# Fitting a minibinder to ribosomal RNA methyltransferase E

The surface we are looking at consists of two helical stretches and a short loop, where exposed hydrophobic side chains mingle with charged ones. It belongs to ribosomal RNA large subunit methyltransferase E from a Gammaproteobacteria bacterium, and a 73-residue minibinder covers it.

Here is the target: MKLPNSQKSNYKDGDSYTRKSREEGYRSRASFKLKEINSKESLLNKGMSVLDLGSFPGGWTQVSKECVGNRGKVVGVDIKEIVKINECLFIHKSIDKLTKEDFNKFEPILPFDLVLSDMAPNISGIRERDNAQMIYLIDKTLFAIDAFLKVGGSAVIKVFQGESLDYTREALIDRFKKIKVFKPKSSRSNSRETYIIGKKLVKENE

And here is the starting binder: MAGGILLRFAGMPGGREDDQELFREVIEAVVFADDASDLEPILEKIRRFPNKSLAARLDRFVRRVMERLREQQ

Computed backbone of the complex, before any changes:
Amino acid sequence: MKLPNSQKSNYKDGDSYTRKSREEGYRSRASFKLKEINSKESLLNKGMSVLDLGSFPGGWTQVSKECVGNRGKVVGVDIKEIVKINECLFIHKSIDKLTKEDFNKFEPILPFDLVLSDMAPNISGIRERDNAQMIYLIDKTLFAIDAFLKVGGSAVIKVFQGESLDYTREALIDRFKKIKVFKPKSSRSNSRETYIIGKKLVKENE
Amino acid sequence: MAGGILLRFAGMPGGREDDQELFREVIEAVVFADDASDLEPILEKIRRFPNKSLAARLDRFVRRVMERLREQQ
Repeated sequence: MKLPNSQKSNYKDGDSYTRKSREEGYRSRASFKLKEINSKESLLNKGMSVLDLGSFPGGWTQVSKECVGNRGKVVGVDIKEIVKINECLFIHKSIDKLTKEDFNKFEPILPFDLVLSDMAPNISGIRERDNAQMIYLIDKTLFAIDAFLKVGGSAVIKVFQGESLDYTREALIDRFKKIKVFKPKSSRSNSRETYIIGKKLVKENE
Repeated sequence: MAGGILLRFAGMPGGREDDQELFREVIEAVVFADDASDLEPILEKIRRFPNKSLAARLDRFVRRVMERLREQQ
């Protein structure tokens, strides 16, 4: 039996990006969110070093490696095991336990040009708790930015509209010269996810 | 004027070290609590905390989470 285009409405929101990710060899439809962000903001360039926080299953890792090329370096960090991606490096560790010594094995990698986080908690249904869970993950990302991102480097952070977006915007104002907010078209239509992009990390001032 | 329910960020970036530590402890307690009684120890710490403006905000936040946890039982 043939399956014609009888499922058009379902395909346009979620299924089309899932199918496209499989067709293009990406591990996750989330890959297209990073592609959209990069097409607008040009954050991933050849030769760059990229830290991909919460990298499982590796969709953003794949896109990053394609963009930075053979001379670039991509390091993924996750508590979950990731099936290897050729020429990408992985640290199997909680982000809050990262130290500079974890990167000594990958010389020269520090400091990074770009920090990425597409992390989100499992939703509990208690709005205040879900907000706290997101802030908890954002704080781990801020730690990584402070410890591992170079002056002049950029960051991309998933947030939810509302309190976690406001919290993150306030945290980034003193860290970056420019802040942008971006909602990808590849995001599901009923999702409150959005992304904050910090450009040009500043030096600490008095 | 508009203000958020969660901290207006007065105590987070560039705030006092003790304030930041309490905020992080509260976030962690809320993230890992299984039921409302798990939050009673952090609520006691909040009530004794010297920064009363921060303590009042965190107290309201924790109490809302406790209320929601009880409703799910």

Every structure and every change in binding here is computed, not measured.

The binder's helix 1 lies along the target helix running from E128 to Y136. Its helix 3 meets target I126 and E128, and its N-terminal loop reaches the stretch from E163 to A171. Replacements are always in the binder, and we compare each mutant with the best design so far, the incumbent.

## R24K

The model's verdict on R24K is essentially unaltered binding. The arginine, in helix 1, only grazes target D139, and lysine does the same. Keeping the positive charge at so marginal a contact plausibly changes little. The starting design remains the incumbent.

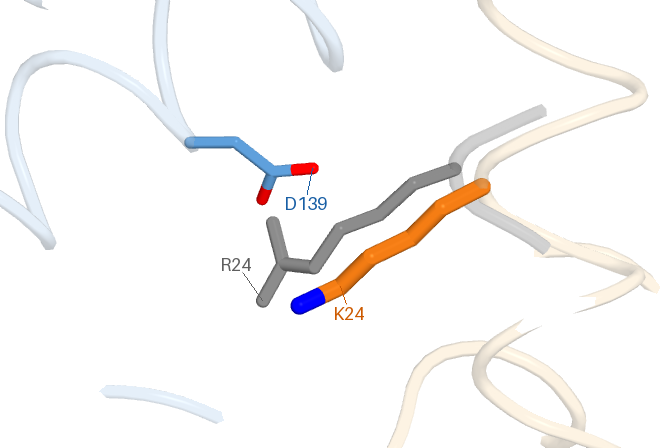
R24K beside target D139, with the old side chain gray, the new one orange and target residues blue. Dashes in these pictures mark polar contacts in a single prediction; the description keeps to bonds found in a majority of the models.

## F32I

The F32I mutant shows poorer predicted binding. F32, at the end of helix 1, rests against target Y136, while the isoleucine mutant cannot be placed reliably. Isoleucine is also hydrophobic, so I infer that the ring's breadth or reach matters. We keep phenylalanine.

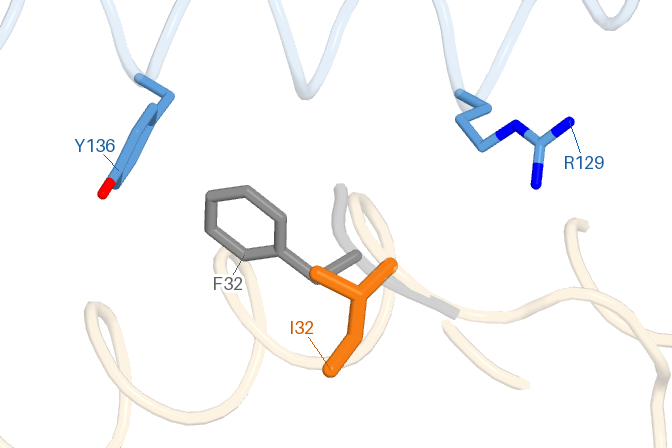
F32I with target R129 and Y136.

## I27T

Introduced into the incumbent, I27T produces a predicted loss in binding. I27 in helix 1 nestles among target A132, I135 and Y136. Threonine leaves the pose uncertain, but a smaller side chain with a hydroxyl probably suits this nonpolar patch less well. Isoleucine stays.

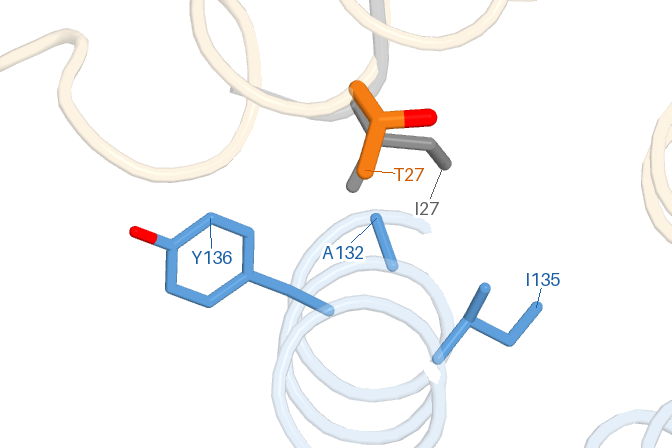
I27T with target A132, I135 and Y136.

## V31L

V31L is predicted to lower affinity sharply. V31 in helix 1 fits against target A132, Q133 and Y136, and its backbone hydrogen-bonds to R129. Leucine yields no dependable pose. It adds just one carbon and moves the branch outward, which suggests a site particular about shape. We discard it.

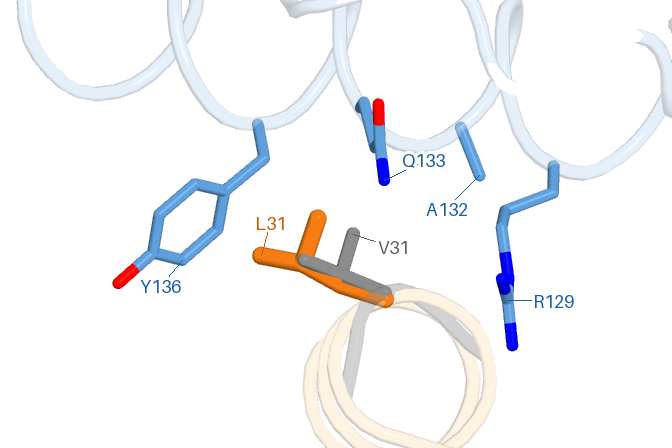
V31L with target R129, A132, Q133 and Y136.

## R68D and L69M

For R68D with L69M, the model returns about the same binding. Both helix 3 positions touch target I126 before and after. That contact survives a charge reversal at 68, and methionine preserves the hydrophobic character of 69, though opposing effects could be cancelling. Neither replacement is adopted.

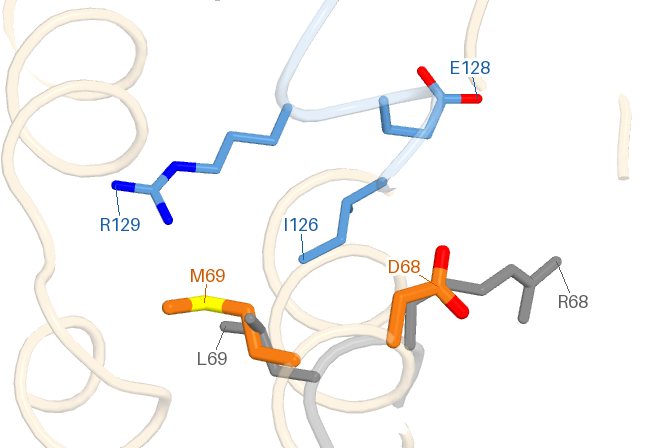
R68D and L69M with target I126, E128 and R129.

## V31D

The V31D mutant shows far poorer predicted binding, and its placement is unreliable. In valine's seat, aspartate would press a charge against target A132 and Y136, probably shedding water without compensation. Having target R129 nearby does not rescue it. Valine stays.

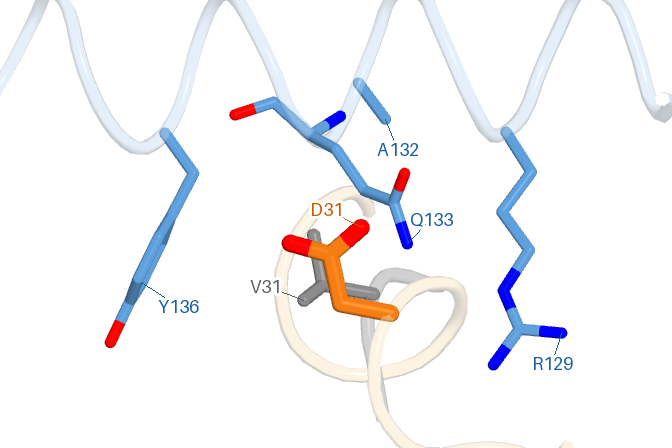
V31D, laid onto the earlier design's pose, with target R129, A132, Q133 and Y136.

## I27E

Placed in the incumbent, I27E produces a large predicted loss in binding. We have no trustworthy pose, but glutamate would bring a carboxylate to where isoleucine meets target A132, I135 and Y136. Taken with threonine, this suggests that polarity is costly here and charge costlier still. We reject it.

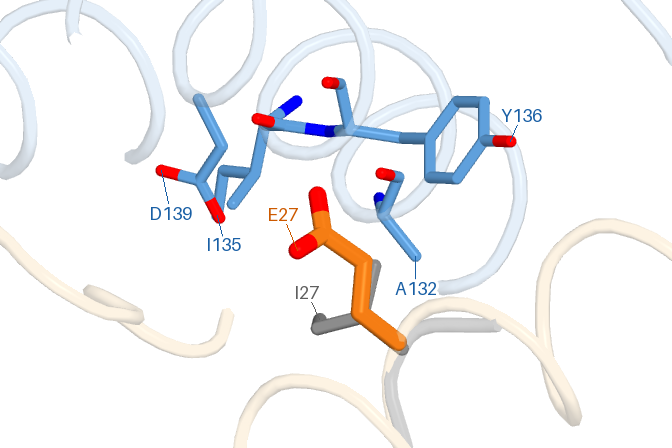
I27E, laid onto the earlier design's pose, with target A132, I135, Y136 and D139.

## F23Y

F23Y is computed to lower affinity. F23 in helix 1 spans target I135 and Y167, whereas tyrosine retains only Y167. The added hydroxyl may need room or water that it cannot find without moving the ring off I135. The incumbent stands.

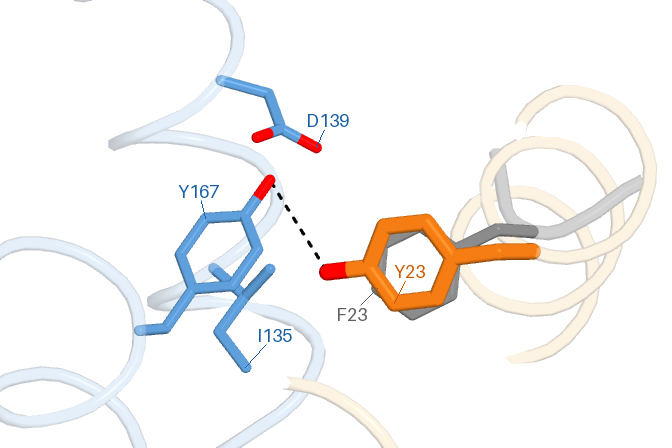
F23Y with target I135, D139 and Y167.

## F9Y

The model reports essentially unaltered binding for F9Y. This is the same chemical change, now in the N-terminal loop, where neither ring holds a steady contact with the target. In this pose the hydroxyl seems to have little to disturb. We keep F9.

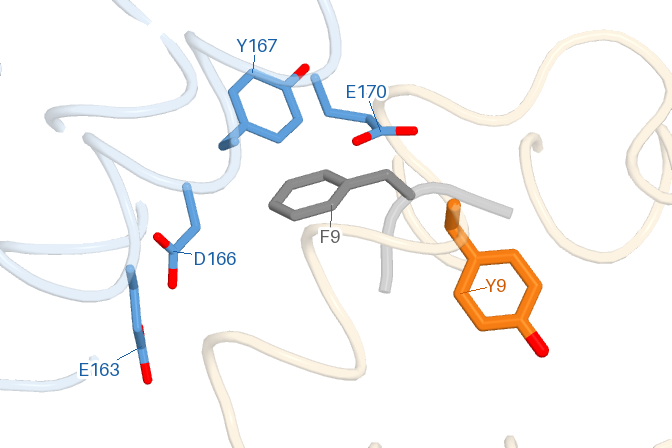
F9Y with target E163, D166, Y167 and E170.

## I5E and A33P

The mutant combining I5E and A33P shows poorer predicted binding. Loop residue I5 brushes target E163, and A33, just past helix 1, makes a backbone hydrogen bond to target R129. The new pose is uncertain. Glutamate could repel E163, and proline could distort the backbone near R129, but we cannot separate the two. Both are dropped.

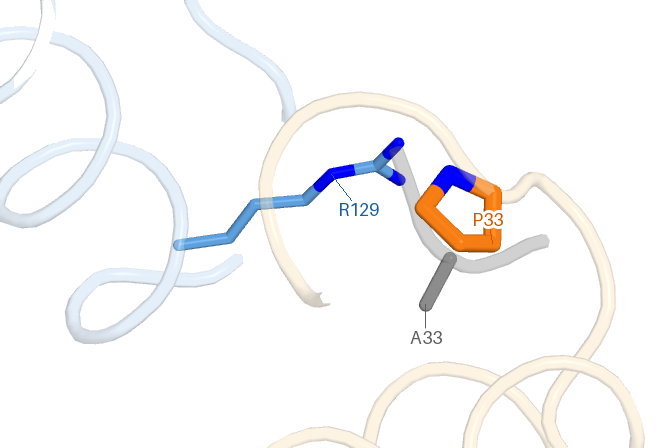
A33P with target R129.

## V30W and Q72W

Introduced together, V30W and Q72W produce a large predicted loss in binding. V30 in helix 1 touches target R129 and A132 and hydrogen-bonds to R129 through its backbone, while Q72 in helix 3 lies against target I126. The mutant has no convincing placement. Crowding is a reasonable guess, though either tryptophan could be responsible. We take neither.

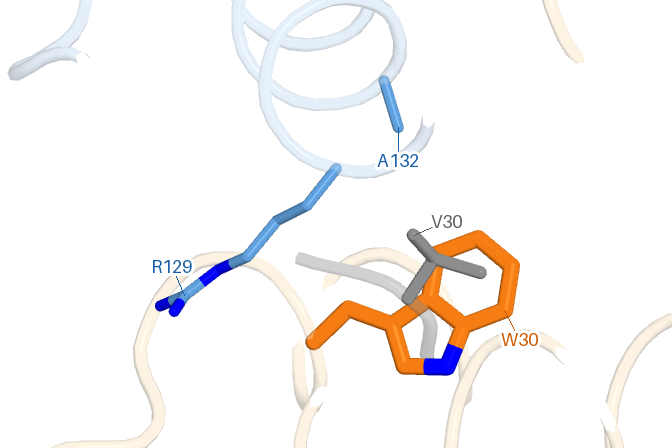
V30W with target R129 and A132.

## L6P

L6P is predicted to enhance affinity. L6, in the N-terminal loop, leans on target E163 and makes a backbone hydrogen bond to it, yet proline has no lasting target contact at all. The contacts therefore do not explain the gain. Proline restricts the backbone and might favor a useful loop shape, but that is conjecture. This mutant becomes the incumbent.

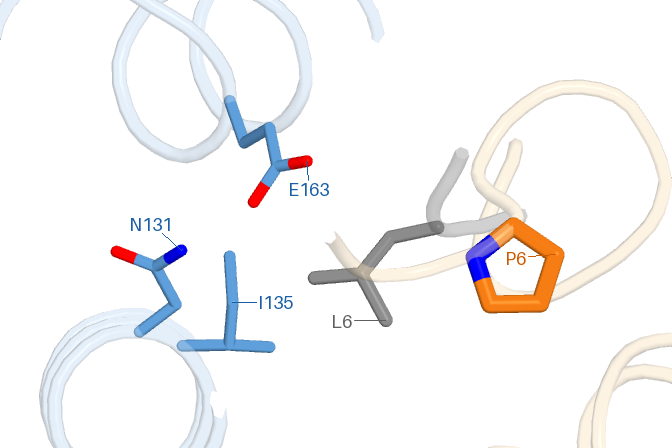
L6P with target N131, I135 and E163.

## F32V

For F32V, the model gives severely impaired binding. Valine gives up the ring's contact with target Y136 and merely skims R129. Binder E28 picks up Y136, but I27 loses target I135 and V31 loses target A132. With isoleucine also faring badly, I infer that the ring helps seat this whole part of helix 1. F32 stays.

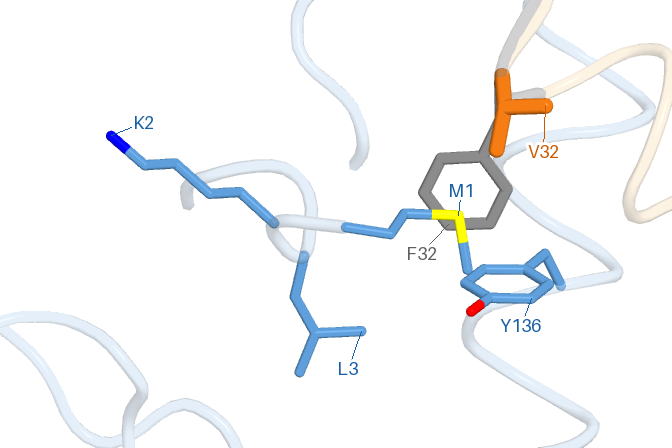
F32V with target M1, K2, L3 and Y136.

## R68G and L69M

The mutant carrying R68G and L69M shows better predicted binding. Glycine all but withdraws from target I126, while methionine keeps I126 and also reaches R129. Elsewhere in helix 3, F61 gains target A132, and V65 gains target E128 and R129.

Perhaps removing a long side chain lets the helix settle closer. L69M brought no gain alongside R68D, but that mutant also lacked L6P, so we cannot credit glycine alone. The pair joins L6P in the incumbent.

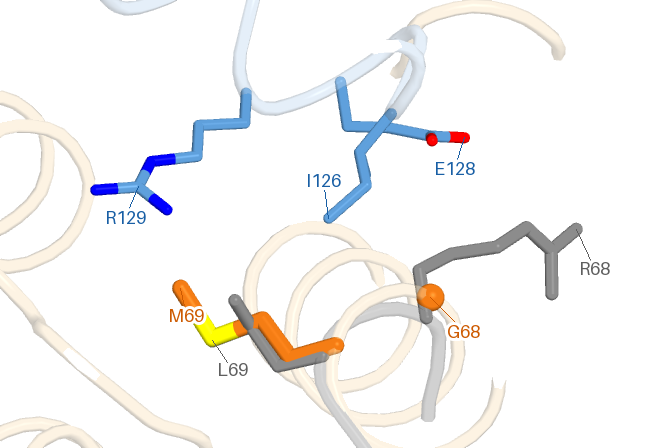
R68G and L69M with target I126, E128 and R129.

## R64E and Q72F

Added to the incumbent, R64E and Q72F produce a large predicted loss in binding. R64 in helix 3 lies against target E128, and glutamate keeps that contact while bringing two negative charges together. Q72 touches target I126 and hydrogen-bonds to the backbone of S124. Phenylalanine touches G125 and I126 but cannot make that bond. Repulsion and the missing bond may both contribute, and we discard the pair.

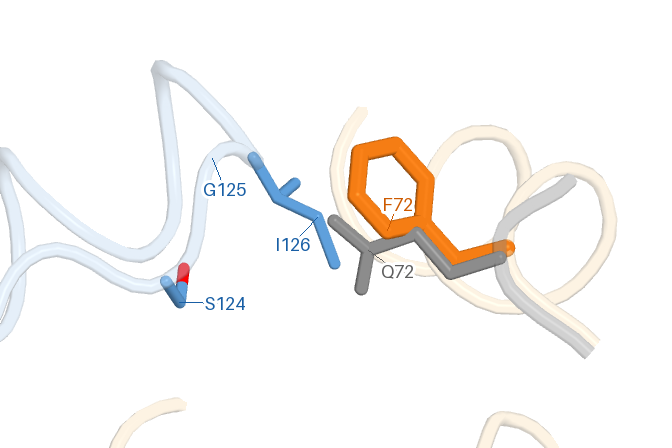
Q72F with target S124, G125 and I126.

## V31A

V31A is computed to lower affinity. Alanine keeps target Q133 but loses A132 and Y136, and its backbone hydrogen bond moves from R129 to Q133. Farther away, binder G4 loses a backbone hydrogen bond to target E163. Smaller, larger and charged side chains have now all fallen short, suggesting that valine fits this spot closely. We retain it.

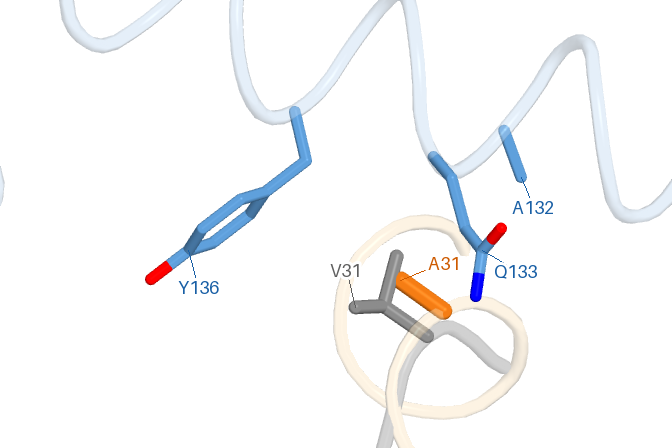
V31A with target A132, Q133 and Y136.

## P13V

The model gives improved binding for P13V. Loop residue P13 touched target A171 at the start but has no steady contact in the incumbent. Valine lies against target Y167 and E170, and the pose shifts. Binder F9 now meets target N131 and I135 and makes a backbone hydrogen bond to E163. In exchange, binder G4 loses its bond to E163, L7 leaves Y167 and M12 leaves E170.

Valine supplies a branched nonpolar surface and lifts proline's backbone restriction, and either could help the loop rearrange. We carry it forward.

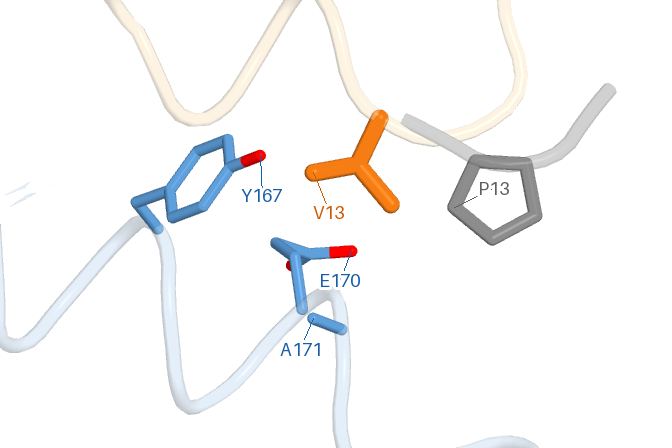
P13V with target Y167, E170 and A171, the old binder laid onto the new pose.

## R63E

The R63E mutant shows essentially unchanged predicted binding. Neither arginine nor glutamate at this helix 3 position contacts the target steadily. Unlike its neighbor 64, it has no direct partner, which probably explains why reversing the charge matters so little. The incumbent stands.

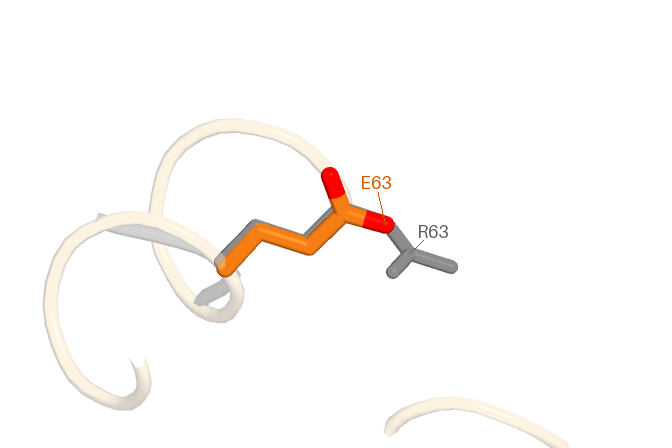
R63E, with no target residue close enough to be drawn.

## The resulting design

The best design overall carries L6P, P13V, R68G and L69M. It is predicted to bind far better than the start, and its interface is modelled with confidence.

Here is its sequence: MAGGIPLRFAGMVGGREDDQELFREVIEAVVFADDASDLEPILEKIRRFPNKSLAARLDRFVRRVMEGMREQQ

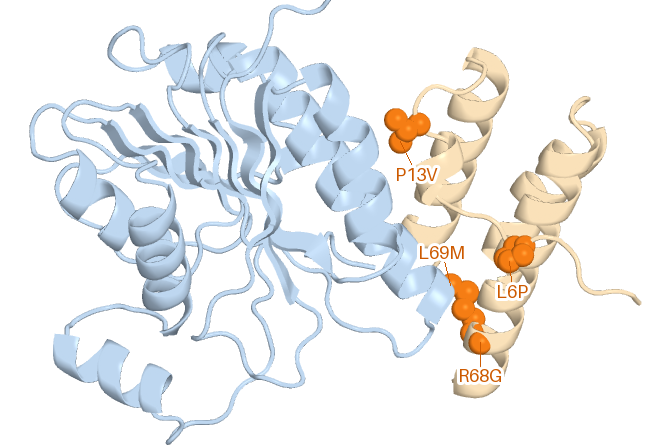
The whole final complex, with the target pale blue, the binder pale orange and side chains that differ from the start as orange spheres.

## What this target wants

The predictions favor a closely fitted hydrophobic face on helix 1, covering target A132, I135 and Y136. That means phenylalanine over tyrosine at binder position 23, isoleucine at 27, compact valine at 31 and an aromatic ring at 32. The backbone at binder positions 30, 31 and 33 holds target R129 by hydrogen bonds.

On helix 3, they favor G68 paired with M69, with binder F61, V65 and M69 covering target I126, E128 and R129. Arginine at 64 and glutamine at 72 are worth keeping to meet target E128 and the S124 backbone, although neither was replaced alone. In the N-terminal loop, they favor proline at 6 and valine at 13, with F9, A10 and V13 forming the contact with the target's second helical stretch.

The changes to avoid, on these predictions, are polarity at 27, a charge or a different size at 31, and small branched side chains at 32. More tentatively, since they come from paired replacements, avoid an acid facing target E128 or E163, bulky rings at 30 and 72, and proline at 33.